Fitting an antibody to a DUF982 protein from Paracoccus

An exposed acidic loop beside a partly greasy helical surface poses a double problem. Carboxylates give up their water reluctantly and need polar partners in exchange, while nonpolar patches need a close fit in shape. This site, on a DUF982 domain-containing protein from Paracoccus, presents both to an antibody Fv.

Target: MPRITIRPVTYEEHAGKFRTVTDARGIGTALMMYCDPDDPAYQRAAEACLELEGGSADAEQVRFDFIAALEAAGVFVRDP

Starting antibody: VH: QVQLQQSRAELARPGASVKMSCKASGYNFTAHSMQWVKQRPGQALEWIGYIYPSTDYTKNNQKFKDKATLTADKSSSTAYMQLSSLTSDDSAVYYCARYGRKDDYWGQGTTLTVSS VL: DIVLTQSPAILSVTPGDSVSLSCRASQSVFFQLHWYQQRSHESPRLLITYASIRASGIPSRFSGNGSGTDFTLNINSVETEDFGMYFCQQDFILPKTFGGGTKLEIK

Modelled complex:
């Protein structure tokens, strides 16, 4: 099944427990779990996530926007 | 208990402006965004935008960019929405709301009637 | 803008019936789909958040499921206080949008 992925993002889900995300579904789930939809960093990442799912995105830009949203939500990202 | 009390119904002429209020109590006013929603009679809800009172940051639906101006007064815990250049399409009930993850709170609505 | 299409527009039932209301999004909203009830002359009331989580104080006869583009609100054993309008709303992508609604009315 061809789908566009990003270079992995690993973030701290709970103290000491990490989760790795590579695709739009993983991004959307993390945004839902941790981020405020009214936060501008969330809004950019959500738009990037939709572009990735639609096949029109620059995967490295999506990755950057997603990491920024997680960090704005106070989520620790390992090896950004 | 959380309560959002909106200002009274307005009757206005085309071309005028109105400013309606939403007074919040029972929670930290500056810790949450305040949403504004339009509902014309018998129709669906339409999201206008929100304001964060702590920073005065606003985000408007593009449809309302030049129609609605959102402000807040932290000292009175009151959010305001000004509607300008009124037309008959602006006749509606307007709600303020505070969203949460498992709770929401809505004002009782302010009815605006624009008639020539 | 993400369009939310609700069906049916009107659902006529007898108290005690169980029903399902549909909301379809024009693009994926993942799980960020919320359901509201609005009785005549009242403000909206949150029923279900994030597709499947009941809001505080909402009876267990209300449940939701779905993800992506297709979502369902279920009402088991409709009670007389349940008649009114039901709206879905997404907040994944701005502008936030609402569906056109389903009217639940007594048969």
């Amino acid at each position: 099944m061809p789908r566009i992925t990003i270079r992995p993002v690993t973030y701290e889900e709970h103290a000491g427990k990490f989760r790795t995300v590579t695709d739009a579904r993983g991004i959307g789930t993390a945004l839902m779990m941790y981020c405020d939809p009214d936060d501008p960093a969330y809004q950019r990442a959500a738009e990037a996530c939709l572009e990735l799912e639609g096949g029109s995105a620059d995967a490295e830009q999506v990755r950057f926007d997603f990491i920024a949203a997680l960090e704005a939500a106070g989520v620790f990202v390992r090896d950004p | 208990q959380v309560q959002l009390q909106q200002s009274r119904a307005e009757l206005a002429r085309p071309g005028a402006s109105v400013k309606m209020s939403c007074k919040a109590s029972g929670y930290n006013f500056t810790a949450h965004s305040m949403q504004w929603v339009k509902q014309r009679p018998g129709q669906a809800l339409e999201w206008i935008g929100y304001i964060y009172p702590s920073t005065d940051y606003t985000k408007n639906n593009q449809k309302f960019k030049d129609k609605a101006t959102l402000t807040a007064d932290k000292s009175s815990s009151t959010a305001y929405m000004q509607l300008s250049s009124l037309t008959s399409d602006d006749s509606a009930v307007y709600y303020c709301a505070r969203y949460g993850r498992k709770d929401d709170y809505w004002g009782q609505g302010t009815t605006l009637t624009v008639s020539s | 803008d993400i369009v939310l299409t609700q069906s049916p527009a009107i659902l006529s039932v007898t108290p005690g019936d169980s029903v399902s209301l549909s909301c379809r999004a024009s693009q994926s909203v993942f799980f960020q789909l919320h359901w509201y009830q609005q009785r005549s002359h009242e403000s909206p009331r949150l029923l279900i958040t994030y597709a499947s989580i009941r809001a505080s104080g909402i009876p267990s006869r209300f449940s939701g499921n779905g993800s992506g583009t297709d979502f369902t609100l279920n009402i088991n054993s409709v009670e007389t206080e349940d008649f009114g309008m039901y709206f879905c709303q997404q907040d994944f992508i701005l502008p936030k949008t609402f569906g056109g609604g389903t009217k639940l009315e007594i048969k």

Nothing was measured in a lab: every structure and every verdict is a computed prediction. H: and L: mark the antibody's heavy and light chains, each numbered sequentially, and unprefixed residues are the target's. Each mutant is built on and compared with the baseline, the best design so far.

1. What does H:Ser33Thr + H:Arg101Val do? Prediction: the mutant ranks lower. In CDR-H1, threonine keeps serine's hydrogen bond to Asp38 and adds packing. In CDR-H3, valine cannot replace arginine's hydrogen bond to the Met32 backbone and has no lasting contact, making it the likelier culprit.

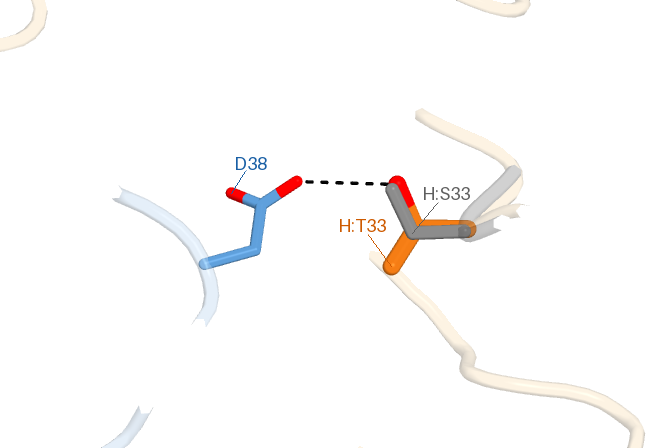
H:Ser33Thr beside Asp38, with the old side chain gray, the new one orange and target residues blue, as in all close-ups. Each close-up shows one of several predicted models, with close polar atoms joined by dashes; the text follows the consensus of the predictions, so the two can differ.

2. How does H:Tyr57Ser + H:Arg101Lys fare? Prediction: it also ranks lower. Serine loses the CDR-H2 tyrosine's contact with Pro40. Lysine keeps the positive charge but only grazes Met32, Met33 and Cys35, suggesting that charge alone cannot reproduce arginine's reach and bonding geometry.

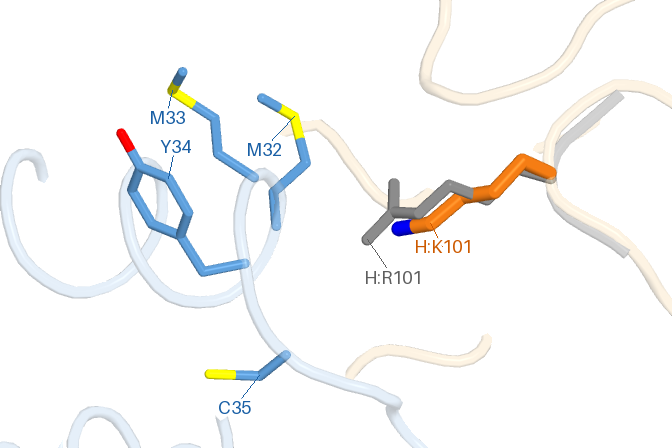
H:Arg101Lys with Met32, Met33, Tyr34 and Cys35.

3. What follows from H:Arg101Gln + L:Lys96Ala? Prediction: a far lower rank. The mutant cannot be placed reliably on the target. The swaps remove both the arginine bonded to Met32 and the CDR-L3 lysine's salt bridge to Asp38, plausibly leaving too little positive charge near the acidic loop.

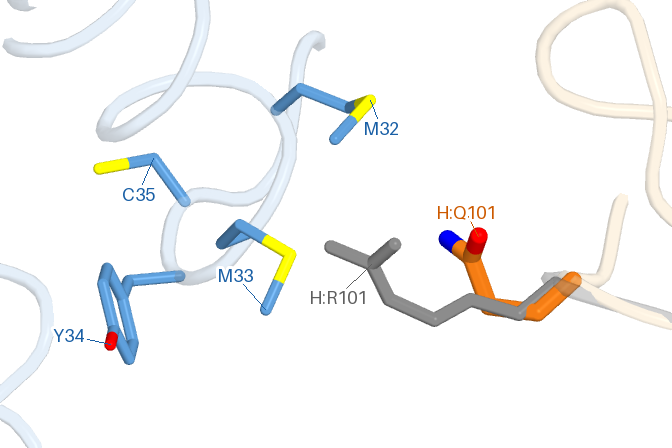
H:Arg101Gln, overlaid on the baseline's pose, with Met32 through Cys35.

4. Where does H:Ser33Gly + H:Tyr52Gly land? Prediction: far lower, with the docking uncertain. The serine was hydrogen-bonded to Asp38, while the CDR-H2 tyrosine lay against Asp38 and bonded to Asp36. Glycines offer no side chain for either job and may also loosen the antibody's loops.

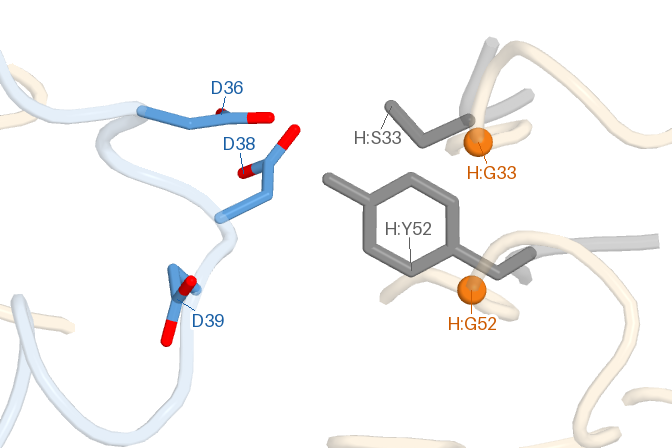
H:Tyr52Gly and H:Ser33Gly near Asp36, Asp38 and Asp39.

5. What about L:Phe30Ile + L:Phe92Tyr? Prediction: the rank falls far lower, and no dependable pose emerges. In the baseline, L:Phe30 of CDR-L1 covers Ala24, Arg25, Gly28 and Cys49. L:Phe92 of CDR-L3 rests on Ala46 and Cys49, its backbone bonded to Tyr42. Isoleucine may fit the shallow surface poorly, or tyrosine's hydroxyl may crowd it.

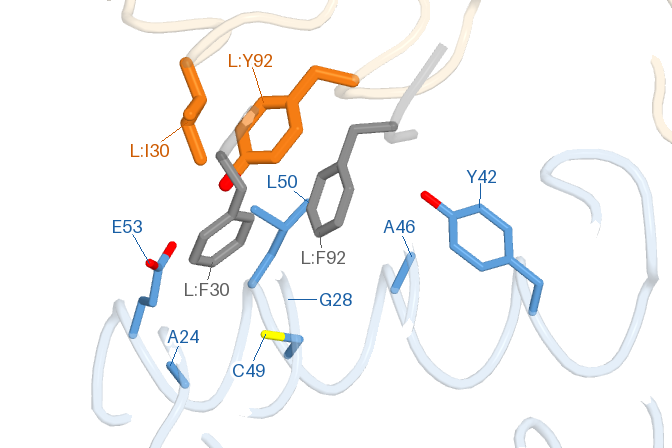
L:Phe30Ile and L:Phe92Tyr with Ala24, Gly28, Tyr42, Ala46 and Cys49.

6. How does L:Gln32Asn + L:Ile93Val compare? Prediction: it ranks higher and becomes the baseline. Each side chain loses a carbon yet keeps its partners: asparagine in CDR-L1 hydrogen-bonds to Tyr42, and valine in CDR-L3 touches Ala46, Glu47 and Leu50. L:Phe92 now also reaches Leu31 and Leu50, so trimming its neighbors may let it settle closer.

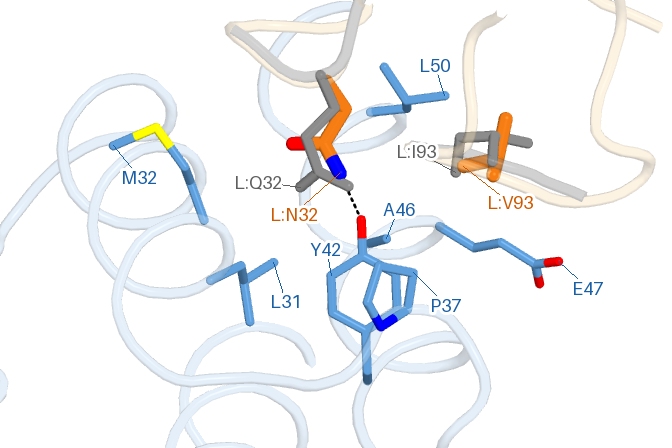
L:Ile93Val and L:Gln32Asn with Tyr42, Ala46, Glu47 and Leu50.

7. What comes of H:Tyr52His + L:Val29Thr? Prediction: the mutant ranks higher, and both swaps join the baseline. Histidine still lies against Asp38 but trades tyrosine's bond to Asp36 for one to the Asp38 backbone, which may suit a shorter ring. Neither residue at L:29 holds a target contact, though an indirect effect on CDR-L1 is possible.

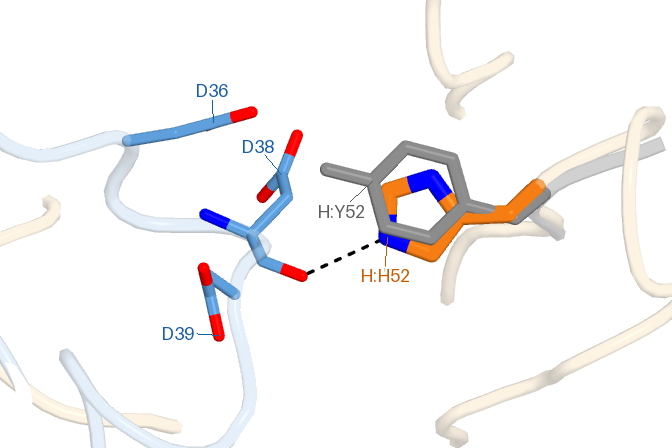
H:Tyr52His beside Asp36, Asp38 and Asp39.

8. What happens with H:His52Tyr + L:Val93Ile? Prediction: these reversions rank lower. Tyrosine returns to Asp36, giving up the Asp38 backbone bond, and isoleucine touches the same residues as valine. This supports the smaller pair without showing which member matters more.

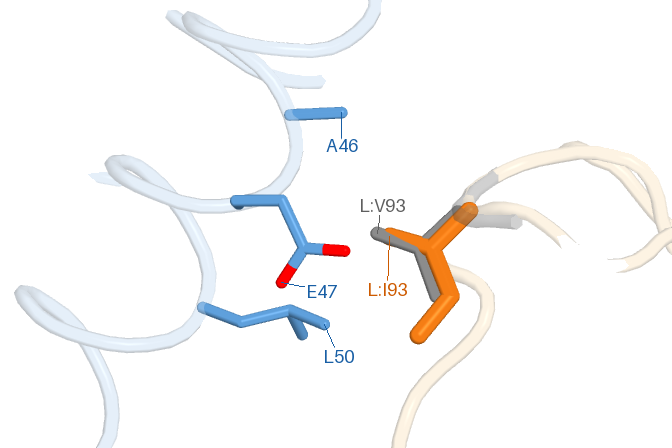
L:Val93Ile against Ala46, Glu47 and Leu50.

9. How does H:Arg101Leu + L:Lys96Gly rank? Prediction: far lower, with no trustworthy placement. As in mutant 3, the donor to the Met32 backbone and the salt bridge partner of Asp38 go together, and neither new residue can supply that polar chemistry.

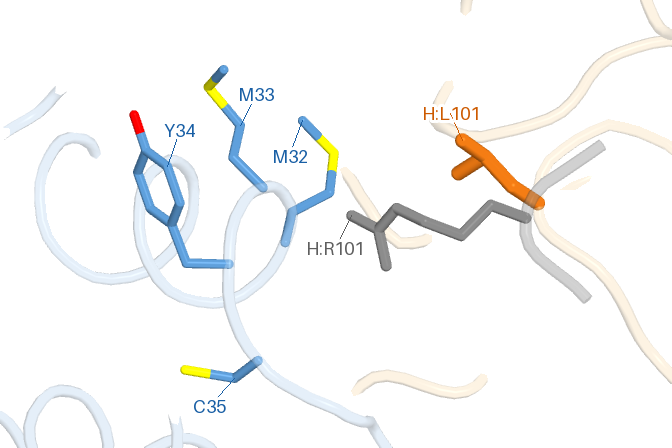
H:Arg101Leu near Met32, Met33, Tyr34 and Cys35.

10. What is the effect of L:Phe92Ala + L:Lys96His? Prediction: it ranks far lower, and its pose is unresolved. Alanine is too small to span Leu31, Ala46, Cys49 and Leu50 as the ring did. Histidine, shorter than lysine and mostly neutral, is probably a poor partner for Asp38. Either loss could contribute.

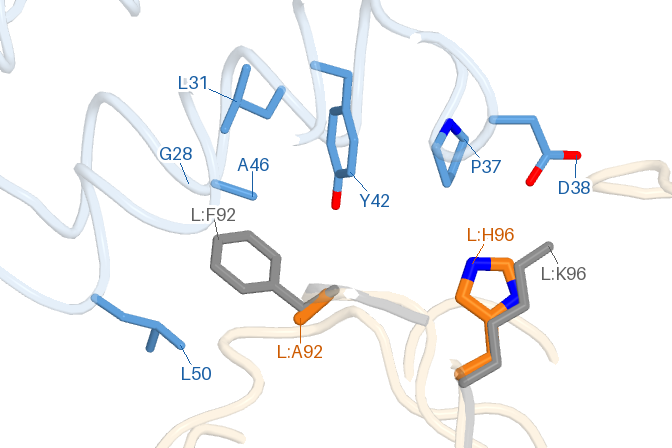
L:Phe92Ala and L:Lys96His, overlaid on the baseline's pose, with Leu31, Asp38, Ala46 and Leu50.

11. Where does H:Arg101Phe + L:Tyr50Thr leave the design? Prediction: lower than the baseline. Phenylalanine cannot donate the bond to Met32 and finds no stable contact. Threonine in CDR-L2 still touches Met32, as tyrosine did, while L:Phe30 loses a baseline contact with Glu53. The missing hydrogen bond is again a plausible cause.

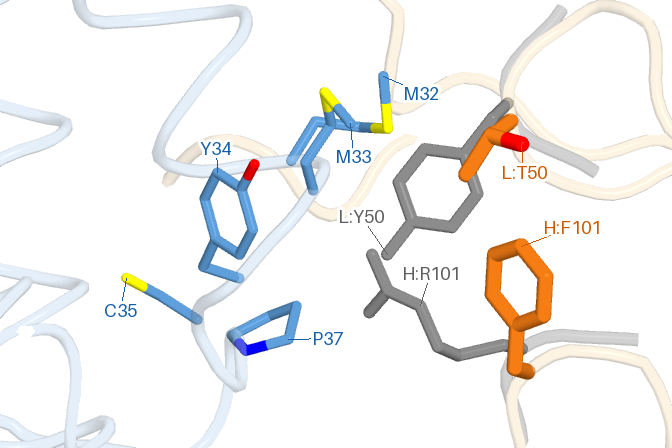
H:Arg101Phe and L:Tyr50Thr with Met32 through Cys35 and Pro37.

12. What does L:Ser28His + L:Lys96Gly yield? Prediction: the rank is about level, and the baseline stays. Serine in CDR-L1 only brushed Leu50, whereas histidine hydrogen-bonds to Arg25 and lies against it and Glu53. Asp38 loses the salt bridge and its contacts with H:Gln35 and H:His52, but H:Tyr99 now meets Pro37 and Asp38, and H:Arg101 meets Asp36. These gains may offset the losses, so the lysine is not indispensable.

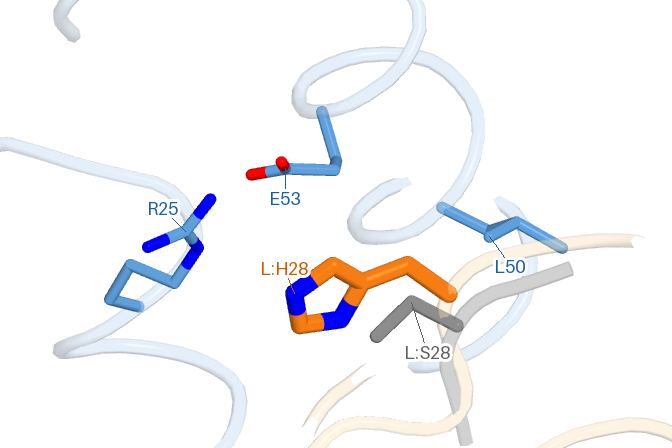
L:Ser28His with Arg25, Leu50 and Glu53.

13. How does L:Phe30Tyr + L:Tyr50Met turn out? Prediction: it ranks far lower. Yet the new tyrosine still covers Ala24, Arg25, Gly28 and Cys49 and now hydrogen-bonds to Glu53, while methionine keeps the Met32 contact. The contacts do not explain this drop.

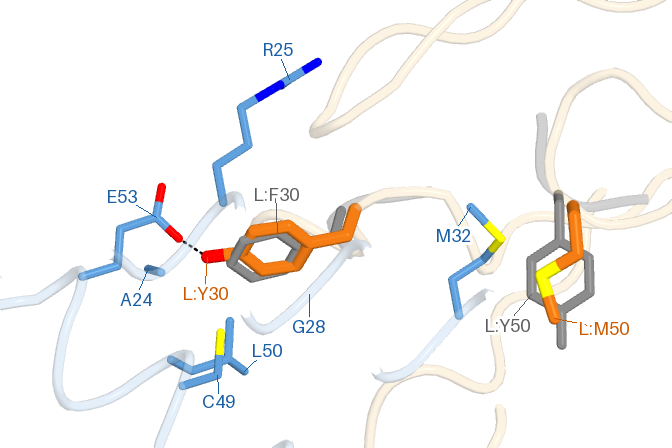
L:Phe30Tyr and L:Tyr50Met with Ala24, Arg25, Gly28, Met32, Cys49 and Glu53.

14. What results from H:Tyr50Gly + H:Arg101Gly? Prediction: a far lower rank. The CDR-H2 tyrosine lay against Asp38 and hydrogen-bonded to its backbone and to Gln43. Those contacts vanish, along with arginine's bond to Met32 and the hold of H:His52 on Asp38. A new bond from H:Tyr57 to Gln43 apparently cannot compensate.

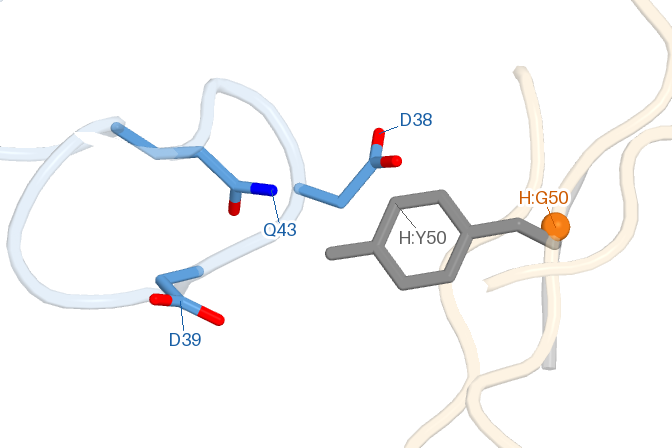
H:Tyr50Gly near Asp38, Asp39 and Gln43.

15. How does L:Phe31Asn + L:Asp91Met perform? Prediction: the mutant comes out lower. Asparagine in CDR-L1 only skims Met32, which phenylalanine covered. Methionine in CDR-L3 merely grazes Pro37 and Tyr42, where aspartate sat against Pro37. Looser packing at either place could account for the decline.

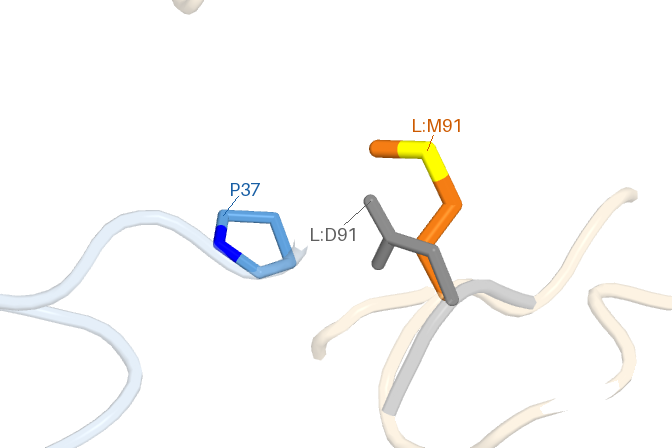
L:Asp91Met beside Pro37.

16. What does H:Tyr57Gly + L:Ser28Lys bring? Prediction: essentially a tie, leaving the baseline in place. Glycine gives up Pro40, while lysine replaces serine's faint touch on Leu50 with a salt bridge to Glu53, which L:Phe30 no longer contacts. Gain and loss may cancel, or both may be minor.

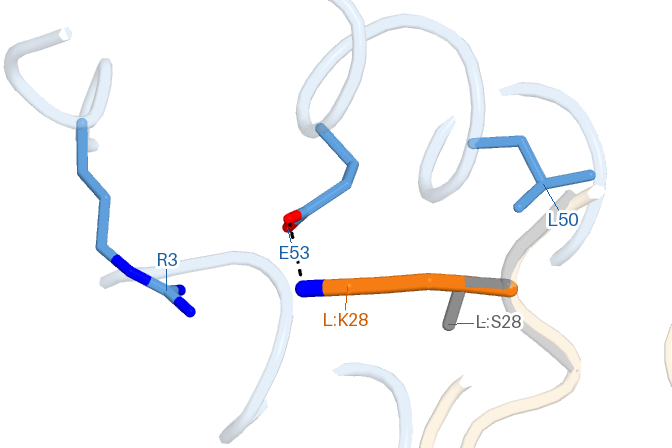
L:Ser28Lys with Arg3, Leu50 and Glu53.

17. What is the outcome of H:Tyr50Leu + H:Tyr57Asp? Prediction: it ranks lower. Leucine stays against Asp38 but lacks the hydroxyl that bonded to that residue's backbone and to Gln43. Aspartate loses Pro40 and brings negative charge near an acidic loop. Both swaps plausibly cost something.

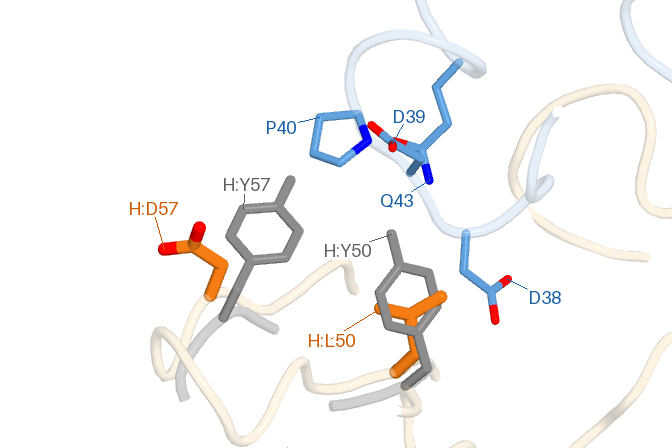
H:Tyr50Leu and H:Tyr57Asp with Asp38, Asp39, Pro40 and Gln43.

The best design overall is mutant 7, carrying H:Tyr52His + L:Val29Thr + L:Gln32Asn + L:Ile93Val. It ranks far higher than the start, and its interface is predicted with confidence.

Final antibody: VH: QVQLQQSRAELARPGASVKMSCKASGYNFTAHSMQWVKQRPGQALEWIGYIHPSTDYTKNNQKFKDKATLTADKSSSTAYMQLSSLTSDDSAVYYCARYGRKDDYWGQGTTLTVSS VL: DIVLTQSPAILSVTPGDSVSLSCRASQSTFFNLHWYQQRSHESPRLLITYASIRASGIPSRFSGNGSGTDFTLNINSVETEDFGMYFCQQDFVLPKTFGGGTKLEIK

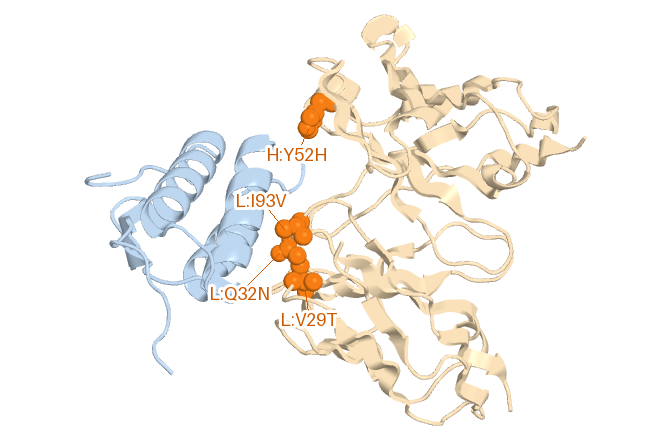
The final complex, with the target pale blue, the antibody pale orange and side chains that differ from the start as orange spheres.

What does this target want? Because swaps came in pairs, preferences at single positions are inferences. Around Asp38, the predictions favor hydrogen-bond donors: a small hydroxyl at H:33, glutamine at H:35, tyrosine at H:50 and histidine at H:52, with lysine at L:96 supplying a salt bridge. At the Met32 backbone they favor arginine at H:101, since every mutant replacing it ranks lower.

On the helices, they favor phenylalanines at L:30 and L:92, compact neighbors in L:Asn32 and L:Val93, and aromatic cover for Met32 from L:31 and L:50. L:Asp91 fits against Pro37. H:57 and L:28 appear more open to change.

The predictions argue against stripping donors from around Asp38, removing H:Arg101 and L:Lys96 together, and shrinking or hydroxylating the phenylalanines at L:30 and L:92. They favor a closer fit that preserves the polar network, as a new hydrogen bond or salt bridge does not guarantee a higher rank.